The target was a bacterial HotDog ACOT-type domain-containing protein, and the sequence used may be just one domain of it. The binder was an antibody Fv.

Target sequence: MEKVTSNICKTKDIGTYGNLFGGVMLAWVDEAAGIYAMKKTGEKHMVTLRFGEVLFRKPVKVGDIVEFYCGNGKVGNSSFSFDIKAVVDGIDVFSTDCTLVALDSEGRPKTIDQK

Starting VH and VL sequences: VH: QVQLQQSDAELVKPGASVKISCKASGYDFAEFIYHWAKQKPEQGLEWIGYIMLILDLIKYNEKFKGKATLTADKSSSTAYMQLNSLTSEDSAVYFCKRGFYKHWGQGTTLTVSS VL: DIQMTQSPASLSVSVGETVTITCRASENIFDVLAWYQQKQGKSPQLLVYAADKLGDGVPSRFSGSGSGTQYSLKINSLQSEDFGSYYCQHLVFPPLTFGGGTRLEIK

The predicted pose of the binder on its target:
């Protein structure tokens, strides 16, 4: 798996219980997924179709540096599927898998050309 | 030839709702992505969101969540944007666009006044 | 959210001059950037997509360049029909933010 992005958990990012709000984590995950998919496919427009089972494995606190890793990519016809995890201090705190779809300039699903 | 015909200018009172239409002329309406943008004089363009029927995806600019609702009707080849709880800050020209780049509607002027 | 800073806000130039308009993104937008021209009272019209690719029917005096966070639109040898407003937009991740615009006026 390779590192794609990182984010710092800030006071604005926490929820009611003092942990990183799950909605903020998912937004960071979606951004990392988009970046990874664009890099691996060369496609300019990738949209998230689905996330698989979402696992919040450990709480994330203010000041934690959250690093996002992606790997095990598989190219379908117009889709790209892969695994995502988030890591704090070497410990997995979040994991899921996802599928993104490549779009043409008109927003239609297009074939991903493999190299 | 692709055309996007937007509904006529609207004059409405504060607190009302309005539904702006964007009718596509072309077969395969449901294959494309449809974006909406707001333009106030002196403030430039703001992206509101998009709707994509083939994948059942709708995305909003967070600024417009609760203000705007995007829908579409395949049978009439029409995309819609509803704006709720109107204030004078909603007075603007609103554009629809097919795809990411090229095919813009003519714009719909909304005036909110008491 | 990715912020787009466009400059200059306005520019007075003569026909035949060369103009450069710039957009800076607050983070990498991976060349997923469009330039639009807008005449007063009209809809925006595509000039450039994917940072450097000319739209269909757009005169070759227009060109786009840049990468990462820094992008430019260049207009060589301005024509009278080139006066109007210009906007950049990134199309990477929602919100798909526009630059503040550049009003290009005849001197």
């Amino acid at each position: 798996m390779e590192k794609v992005t990182s984010n710092i958990c800030k006071t604005k990012d926490i929820g009611t219980y003092g942990n990183l709000f799950g909605g903020v984590m998912l937004a960071w995950v979606d951004e990392a997924a988009g970046i990874y998919a664009m890099k691996k496919t060369g496609e300019k427009h990738m949209v998230t179709l689905r996330f698989g089972e979402v696992l919040f494995r450990k709480p994330v606190k203010v000041g934690d540096i959250v690093e996002f890793y992606c790997g095990n990519g598989k190219v379908g016809n117009s889709s790209f599927s892969f695994d995502i995890k988030a890591v704090v201090d070497g410990i997995d705190v979040f994991s899921t898998d996802c599928t993104l779809v490549a779009l043409d300039s008109e927003g239609r699903p297009k074939t991903i050309d493999q190299k | 030839q692709v055309q996007l015909q937007q509904s006529d200018a609207e004059l409405v009172k504060p607190g009302a709702s309005v539904k702006i239409s964007c009718k596509a002329s072309g077969y395969d309406f449901a294959e494309f992505i449809y974006h909406w943008a707001k333009q106030k004089p002196e403030q430039g363009l703001e992206w509101i969101g998009y709707i994509m029927l083939i994948l059942d995806l709708i995305k909003y600019n967070e600024k417009f969540k609760g203000k705007a609702t995007l829908t579409a009707d395949k049978s009439s080849s029409t995309a819609y944007m509803q704006l709720n709880s109107l204030t004078s800050e909603d007075s603007a020209v609103y554009f629809c666009k097919r795809g990411f780049y090229k095919h813009w509607g003519q714009g719909t002027t909304l005036t909110v006044s008491s | 959210d990715i912020q787009m800073t466009q400059s200059p806000a306005s520019l007075s130039v003569s026909v035949g001059e060369t103009v450069t308009i710039t957009c800076r993104a607050s983070e990498n937008i991976f060349d997923v950037l469009a330039w639009y021209q807008q005449k007063q009272g009209k809809s925006p019209q595509l000039l450039v997509y994917a940072a450097d690719k000319l739209g269909d029917g757009v005169p070759s005096r227009f060109s786009g360049s840049g990468s990462g966070t820094q992008y430019s639109l260049k207009i060589n040898s301005l024509q009278s029909e080139d006066f109007g407003s210009y906007y950049c937009q990134h199309l990477v991740f929602p919100p798909l933010t526009f630059g503040g615009g550049t009003r290009l006026e005849i001197k």

Numbering ran sequentially along each chain and followed no antibody scheme. Binder residues are marked VH or VL, and unmarked residues belong to the target. All structures and binding outcomes here were computed, not measured.

The site spanned a helix (E31, G34, I35, M38), a largely hydrophobic strand surface (H45, V47, T48, L49, V101, L103), and loops carrying K44 and D104 through P109. In the starting model, VL covered the helix and K44, while CDR-H2 lay across the strands. CDR-H1 and CDR-H3 held the loop around E106, with VH F100 and VH Y101 also against H45.

## Variant 1

Carrying I to L at position 33 and D to G at position 56, both in VH, the binder was predicted to be stronger than the starting design, and it became the parent. VH L33 still lay against G107, but its backbone hydrogen bond moved from E106 to G107. VH D28 gained a salt bridge with R108, VH L57 reached L49, and VH I54 left P109. VH position 56 had no lasting contact either way, though glycine may have eased the CDR-H2 turn. Neither swap was tested alone.

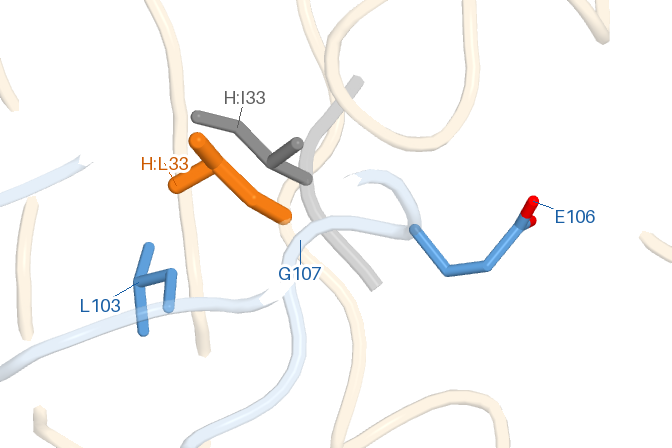
I to L at VH position 33 near L103, E106 and G107, with the old side chain gray, the new one orange and target residues blue. Throughout, dashed lines are the polar contacts of just the one model drawn; the text counts only contacts that most of the models share.

## Variant 2

With F to M at position 32 and F to P at position 100 engineered into VH, the target was expected to find a far looser partner. No reliable pose emerged. In the parent, VH F32 had rested on E106 and R108, and VH F100 on H45, L103, S105 and G107. Proline lacks both an aromatic ring and an amide hydrogen, so it may have disrupted that packing and the backbone bond from VH F100 to S105.

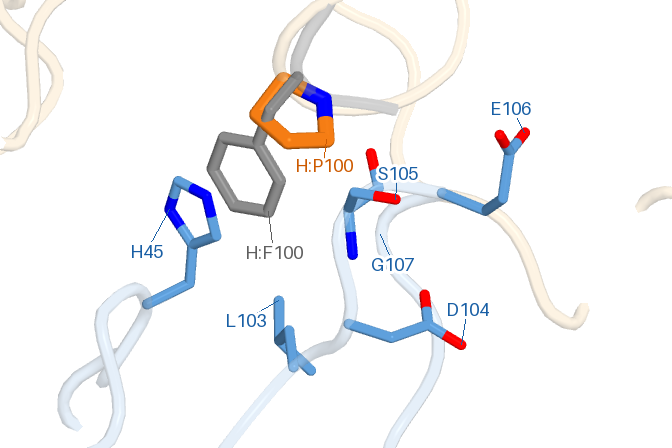
F to P at VH position 100, overlaid on the parent's pose near H45 and L103 through G107.

## Variant 3

The variant with F to Y at VH position 32, M to L at VH position 52 and L to Y at VL position 96 looked like a better binder in the model and became the parent. VH Y32 kept an aromatic face against E106 and R108. VH L52 held L103 but gave up P109, which VH I54 and VH L55 took over. VL Y96 newly grazed V47. Snugger hydrophobic packing may have outweighed losing the VH D28 salt bridge and the VL F93 contact with M38.

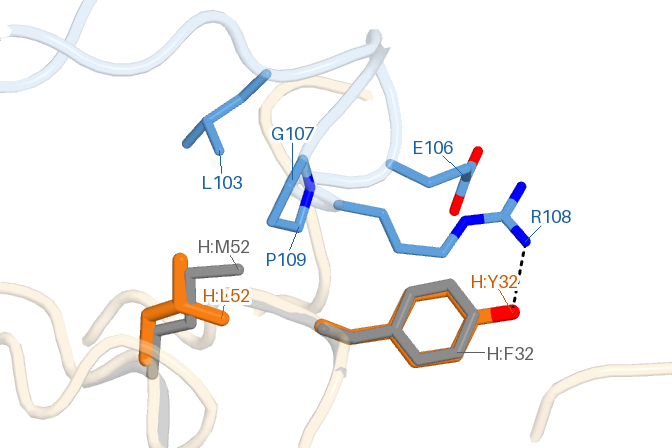
F to Y at VH position 32 and M to L at VH position 52, near L103, E106, R108 and P109.

## Variant 4

Carrying D to P at VH position 28, F to Y at VL position 30 and L to F at VL position 33, the binder was predicted to be much like the parent, which stayed. VL Y30 kept phenylalanine's contacts with I35 and M38 and its backbone bond to K44, and added K39 without evident benefit. The other positions had no stable target contact before or after.

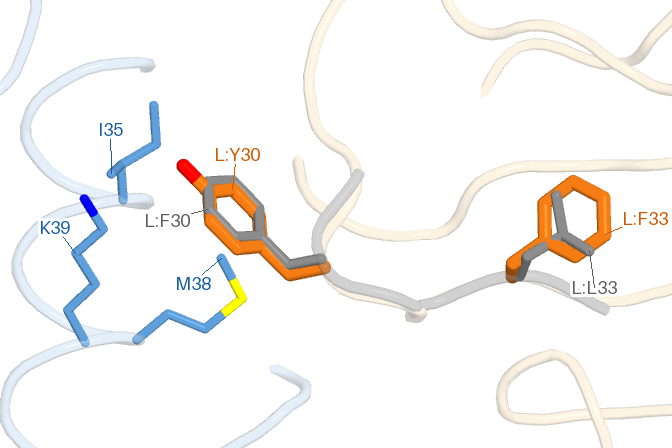
F to Y at VL position 30 and L to F at VL position 33, with I35, M38 and K39.

## Variant 5

Given only F to Y at position 30 and L to F at position 33 in VL, the target was expected to find an essentially unchanged partner. VL Y30 reproduced phenylalanine's contacts, and VL F33 stayed off the target. Omitting the VH proline made no apparent difference to the outcome.

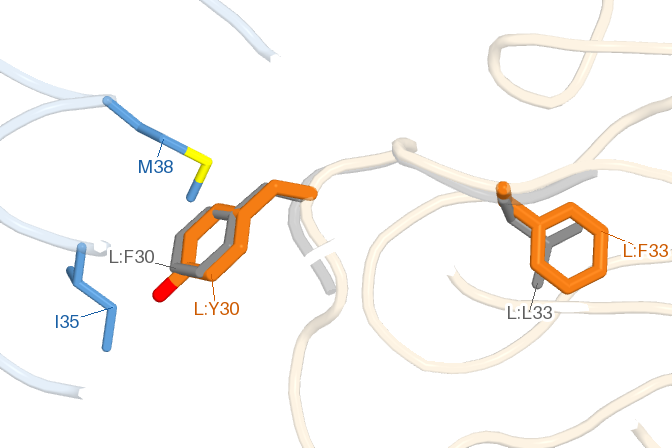
F to Y at VL position 30 and L to F at VL position 33, with I35 and M38.

## Variant 6

The variant with Y to M at VH position 34 and F to Y at VL position 30 looked neither better nor worse than the parent in the model. VH position 34 remained out of steady contact. VL Y30 still covered I35 and M38, though its K44 bond disappeared, as did the bond from VH H103 to E106. Both seemed dispensable here.

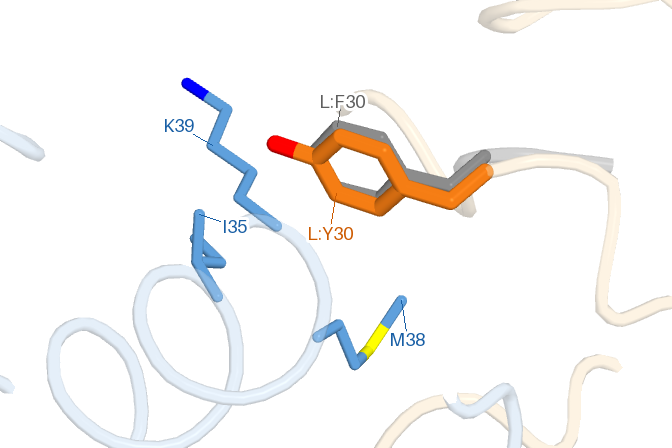
F to Y at VL position 30, beside I35, M38 and K39.

## Variant 7

Carrying D to P at VH position 28, I to V at VH position 54 and F to Y at VL position 30, the binder was predicted to roughly match the parent. The smaller VH V54 still reached P109, VL Y30 preserved the old contacts, and VH P28 made none that lasted. VL F93 picked up G34 and M38, to no clear advantage.

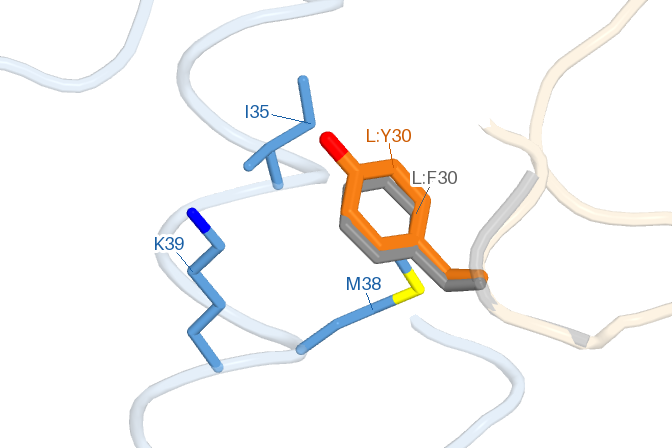
F to Y at VL position 30, shown with I35, M38 and K39.

## Variant 8

With F to Y at position 100 and Y to I at position 101 built into VH, the target was expected to find a looser partner. VH Y100 retained phenylalanine's contacts. VH I101 kept S105 but lost tyrosine's packing and hydrogen bond with H45. Isoleucine has neither ring nor hydroxyl, making it the likelier cause, although a cost from the new hydroxyl on VH Y100 could not be excluded.

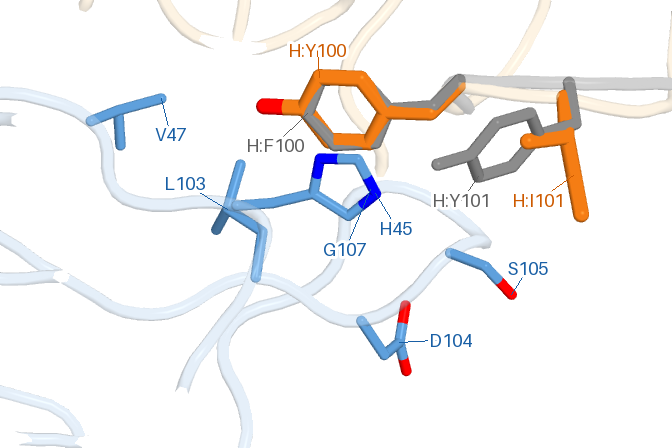
F to Y at VH position 100 and Y to I at VH position 101, near H45, L103, S105 and G107.

## Variant 9

The variant with D to P at VH position 28, I to V at VL position 29 and F to Y at VL position 30 looked about level with the parent in predicted binding. Only VL Y30 engaged the target, meeting I35, M38 and K44 as phenylalanine had. The helix appeared to accept either ring.

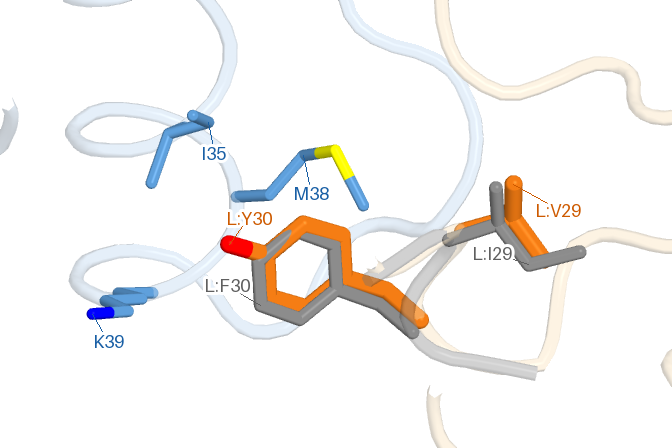
I to V at VL position 29 and F to Y at VL position 30, with I35, M38 and K39.

## Variant 10

Carrying L to Q at VH position 33, F to W at VL position 30 and L to Y at VL position 91, the binder was predicted to be far weaker than the parent. VH Q33 moved its backbone bond from G107 to E106. VL W30 gave up I35 and K44, lying on M38 and K39. VL Y91 pressed on H45, which leucine had only brushed.

Although VL F93 gained G34 and M38, VH Y101 lost its H45 bond, VH F100 left G107, and VH K59 lost a salt bridge with D30. The bulkier VL rings may have displaced CDR-H3, and polar glutamine may have suited the target loop poorly.

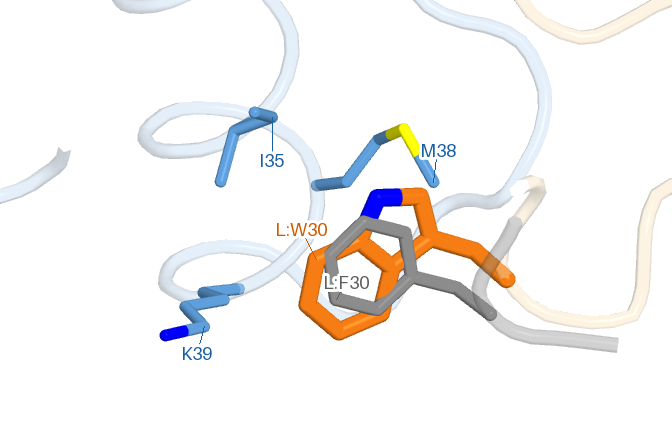
F to W at VL position 30, beside I35, M38 and K39.

## Variant 11

With I to V at VH position 54, F to Y at VL position 30 and P to L at VL position 94, the target was expected to find a tighter partner, and this variant became the parent. VH V54 and VL Y30 kept their predecessors' contacts, while VL L94, like proline, had no persistent ones. VH K59 traded its D30 salt bridge for a hydrogen bond to the T48 backbone, and VL F93 gained G34.

The first two swaps had appeared in neutral variant 7, so replacing proline may have helped by letting CDR-L3 relax. That swap was never isolated, however.

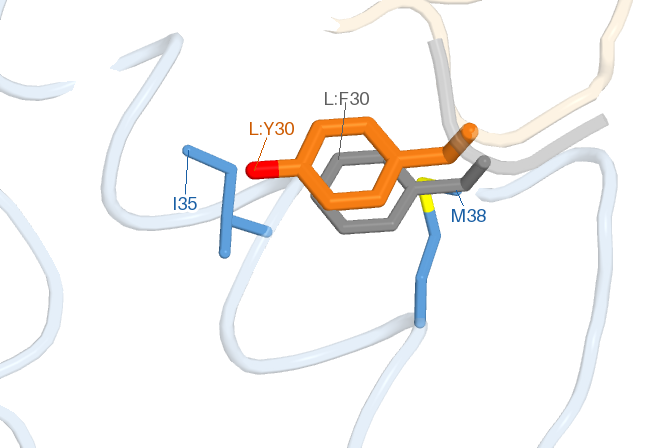
F to Y at VL position 30, beside I35 and M38.

## Variant 12

The variant with L to A at position 52 and F to Q at position 100, both in VH, looked like a far worse binder in the model and could not be placed with confidence. Both parent residues had leaned on L103. Alanine was probably too short, and glutamine too polar, to cover that hydrophobic patch.

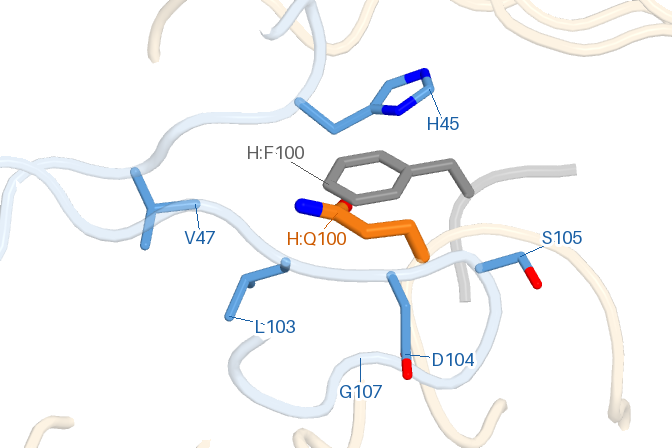
F to Q at VH position 100, with H45, V47, L103 and S105.

## Variant 13

Carrying Y to D at position 32 and Y to I at position 50 in VH, the binder was predicted to be far weaker than the parent. Its pose was too uncertain to read. VH Y32 had lain against E106 and R108, whereas VH Y50 had only skimmed V47. Aspartate removed the ring and may have been repelled by E106, though the other swap could also have mattered.

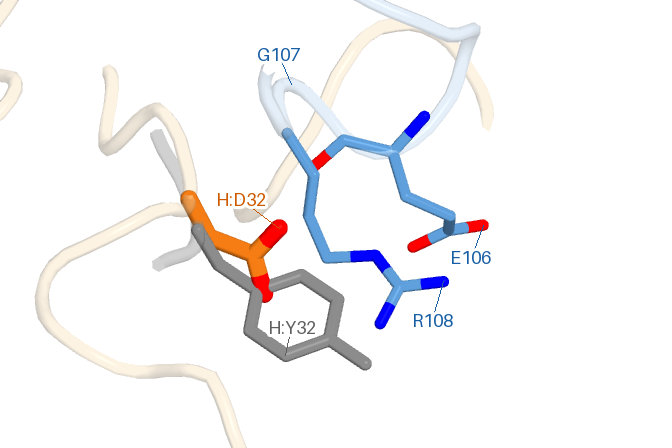
Y to D at VH position 32, overlaid on the parent's pose near E106, G107 and R108.

## Variant 14

With L to I at VH position 33, F to V at VH position 100 and F to M at VL position 93, the target was expected to find a much looser partner. VH I33 kept leucine's contacts. VH V100 held H45 and the S105 backbone bond but no longer covered L103, S105 or G107. VL M93 kept E31 and lost G34 and I35.

VH also lost its L49 contact and its hydrogen bonds to T48 and H45. New VL packing against H45 apparently could not replace the missing rings.

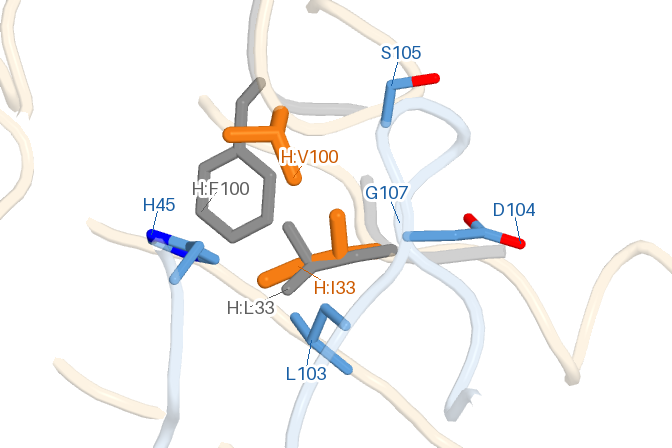
F to V at VH position 100 and L to I at VH position 33, near H45, L103, S105 and G107.

## Variant 15

The variant with L to R at position 33 and L to Q at position 52 in VH looked far worse than the parent in predicted binding, and gave no dependable complex. The leucines had covered G107 and L103, respectively. Burying charged or polar groups there probably cost hydration with little in return.

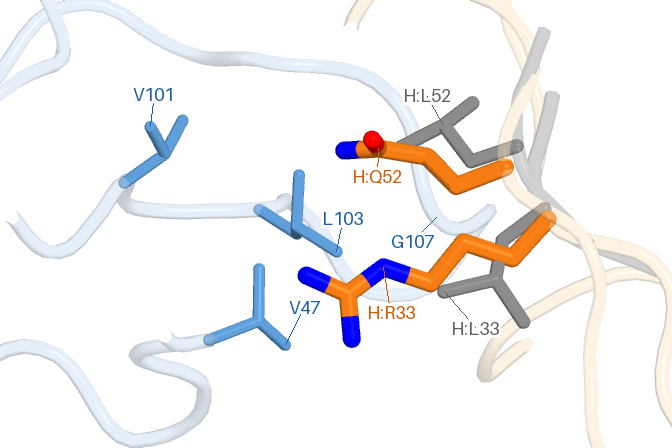
L to R at VH position 33 and L to Q at VH position 52, overlaid on the parent's pose near V47, V101, L103 and G107.

## Variant 16

Carrying Y to N at VH position 32, V to H at VL position 32 and F to V at VL position 93, the binder was predicted to be much weaker than the parent. VH N32 hydrogen-bonded to R108 but left E106. VL H32 stayed on K44, adding a bond to its backbone and a contact with M38, which VL Y30 lost. VL V93 retained only E31.

VH D28 regained its R108 salt bridge, but VH R98 came near that like-charged arginine and VH K59 lost its T48 bond. The new polar contacts seemed a poor exchange for aromatic packing.

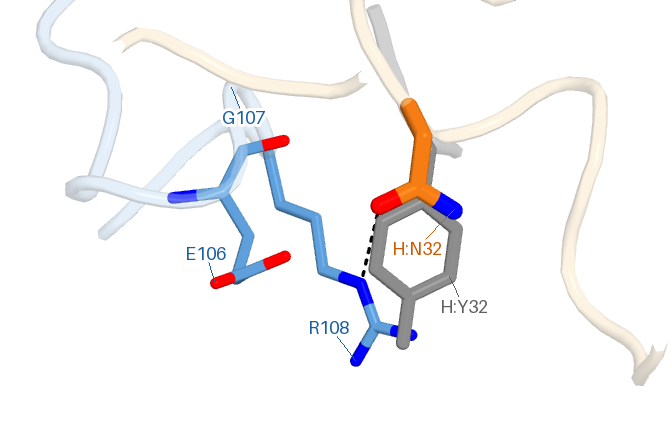
Y to N at VH position 32, beside E106, G107 and R108.

## Variant 17

With L to I at VH position 55, Y to N at VH position 101 and E to Y at VL position 27, the target was expected to find a looser partner. VH I55 kept V101 and traded P109 for L49, while VH L52 gained P109 and VH L57 lost L49. VH N101 lost H45 and scarcely reached S105. VL Y27 removed a like-charge pairing with E31 but only brushed T5 and I35. As in variant 8, losing H45 was the likeliest cost.

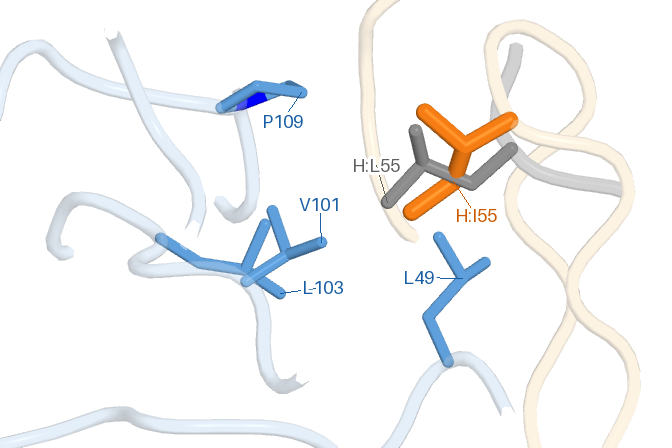
L to I at VH position 55, near L49, V101, L103 and P109.

## What the predictions favored

Variant 11 was the best design, with far better predicted binding than the start. It carried the swaps of variants 1, 3 and 11.

Final VH and VL sequences: VH: QVQLQQSDAELVKPGASVKISCKASGYDFAEYLYHWAKQKPEQGLEWIGYILLVLGLIKYNEKFKGKATLTADKSSSTAYMQLNSLTSEDSAVYFCKRGFYKHWGQGTTLTVSS VL: DIQMTQSPASLSVSVGETVTITCRASENIYDVLAWYQQKQGKSPQLLVYAADKLGDGVPSRFSGSGSGTQYSLKINSLQSEDFGSYYCQHLVFLPYTFGGGTRLEIK

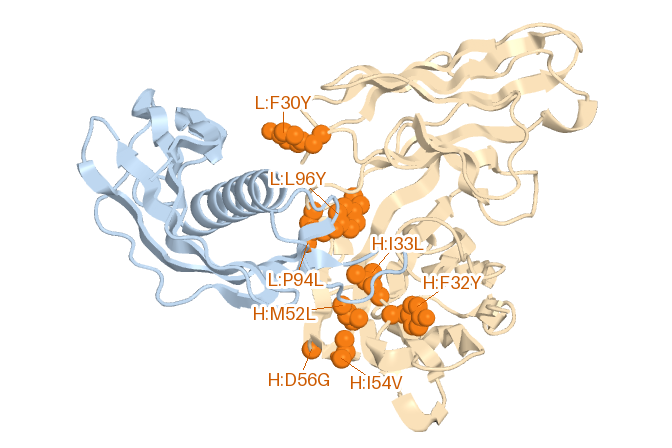
The final complex, with the target pale blue, the binder pale orange and side chains differing from the start as orange spheres.

Because swaps came in groups, preferences at single positions remained inferences. The predictions favored aromatic rings across the site: VH F100 against H45 and L103, VH Y101 bonded to H45, tyrosine or phenylalanine at VH position 32 against E106 and R108, and VL F93 on the helix. VL position 30 accepted phenylalanine or tyrosine about equally.

They also favored aliphatic side chains at VH positions 33, 52, 54, 55 and 57, covering G107, P109 and the strands. Backbone bonds to S105 and G107, the VH K59 bond to T48 and a VH R98 salt bridge with E106 accompanied that packing. The predictions argued against replacing the key rings with non-aromatic residues, putting polar or very small residues in place of the leucines facing G107 and L103, and crowding VL positions 30 and 91 together with larger rings.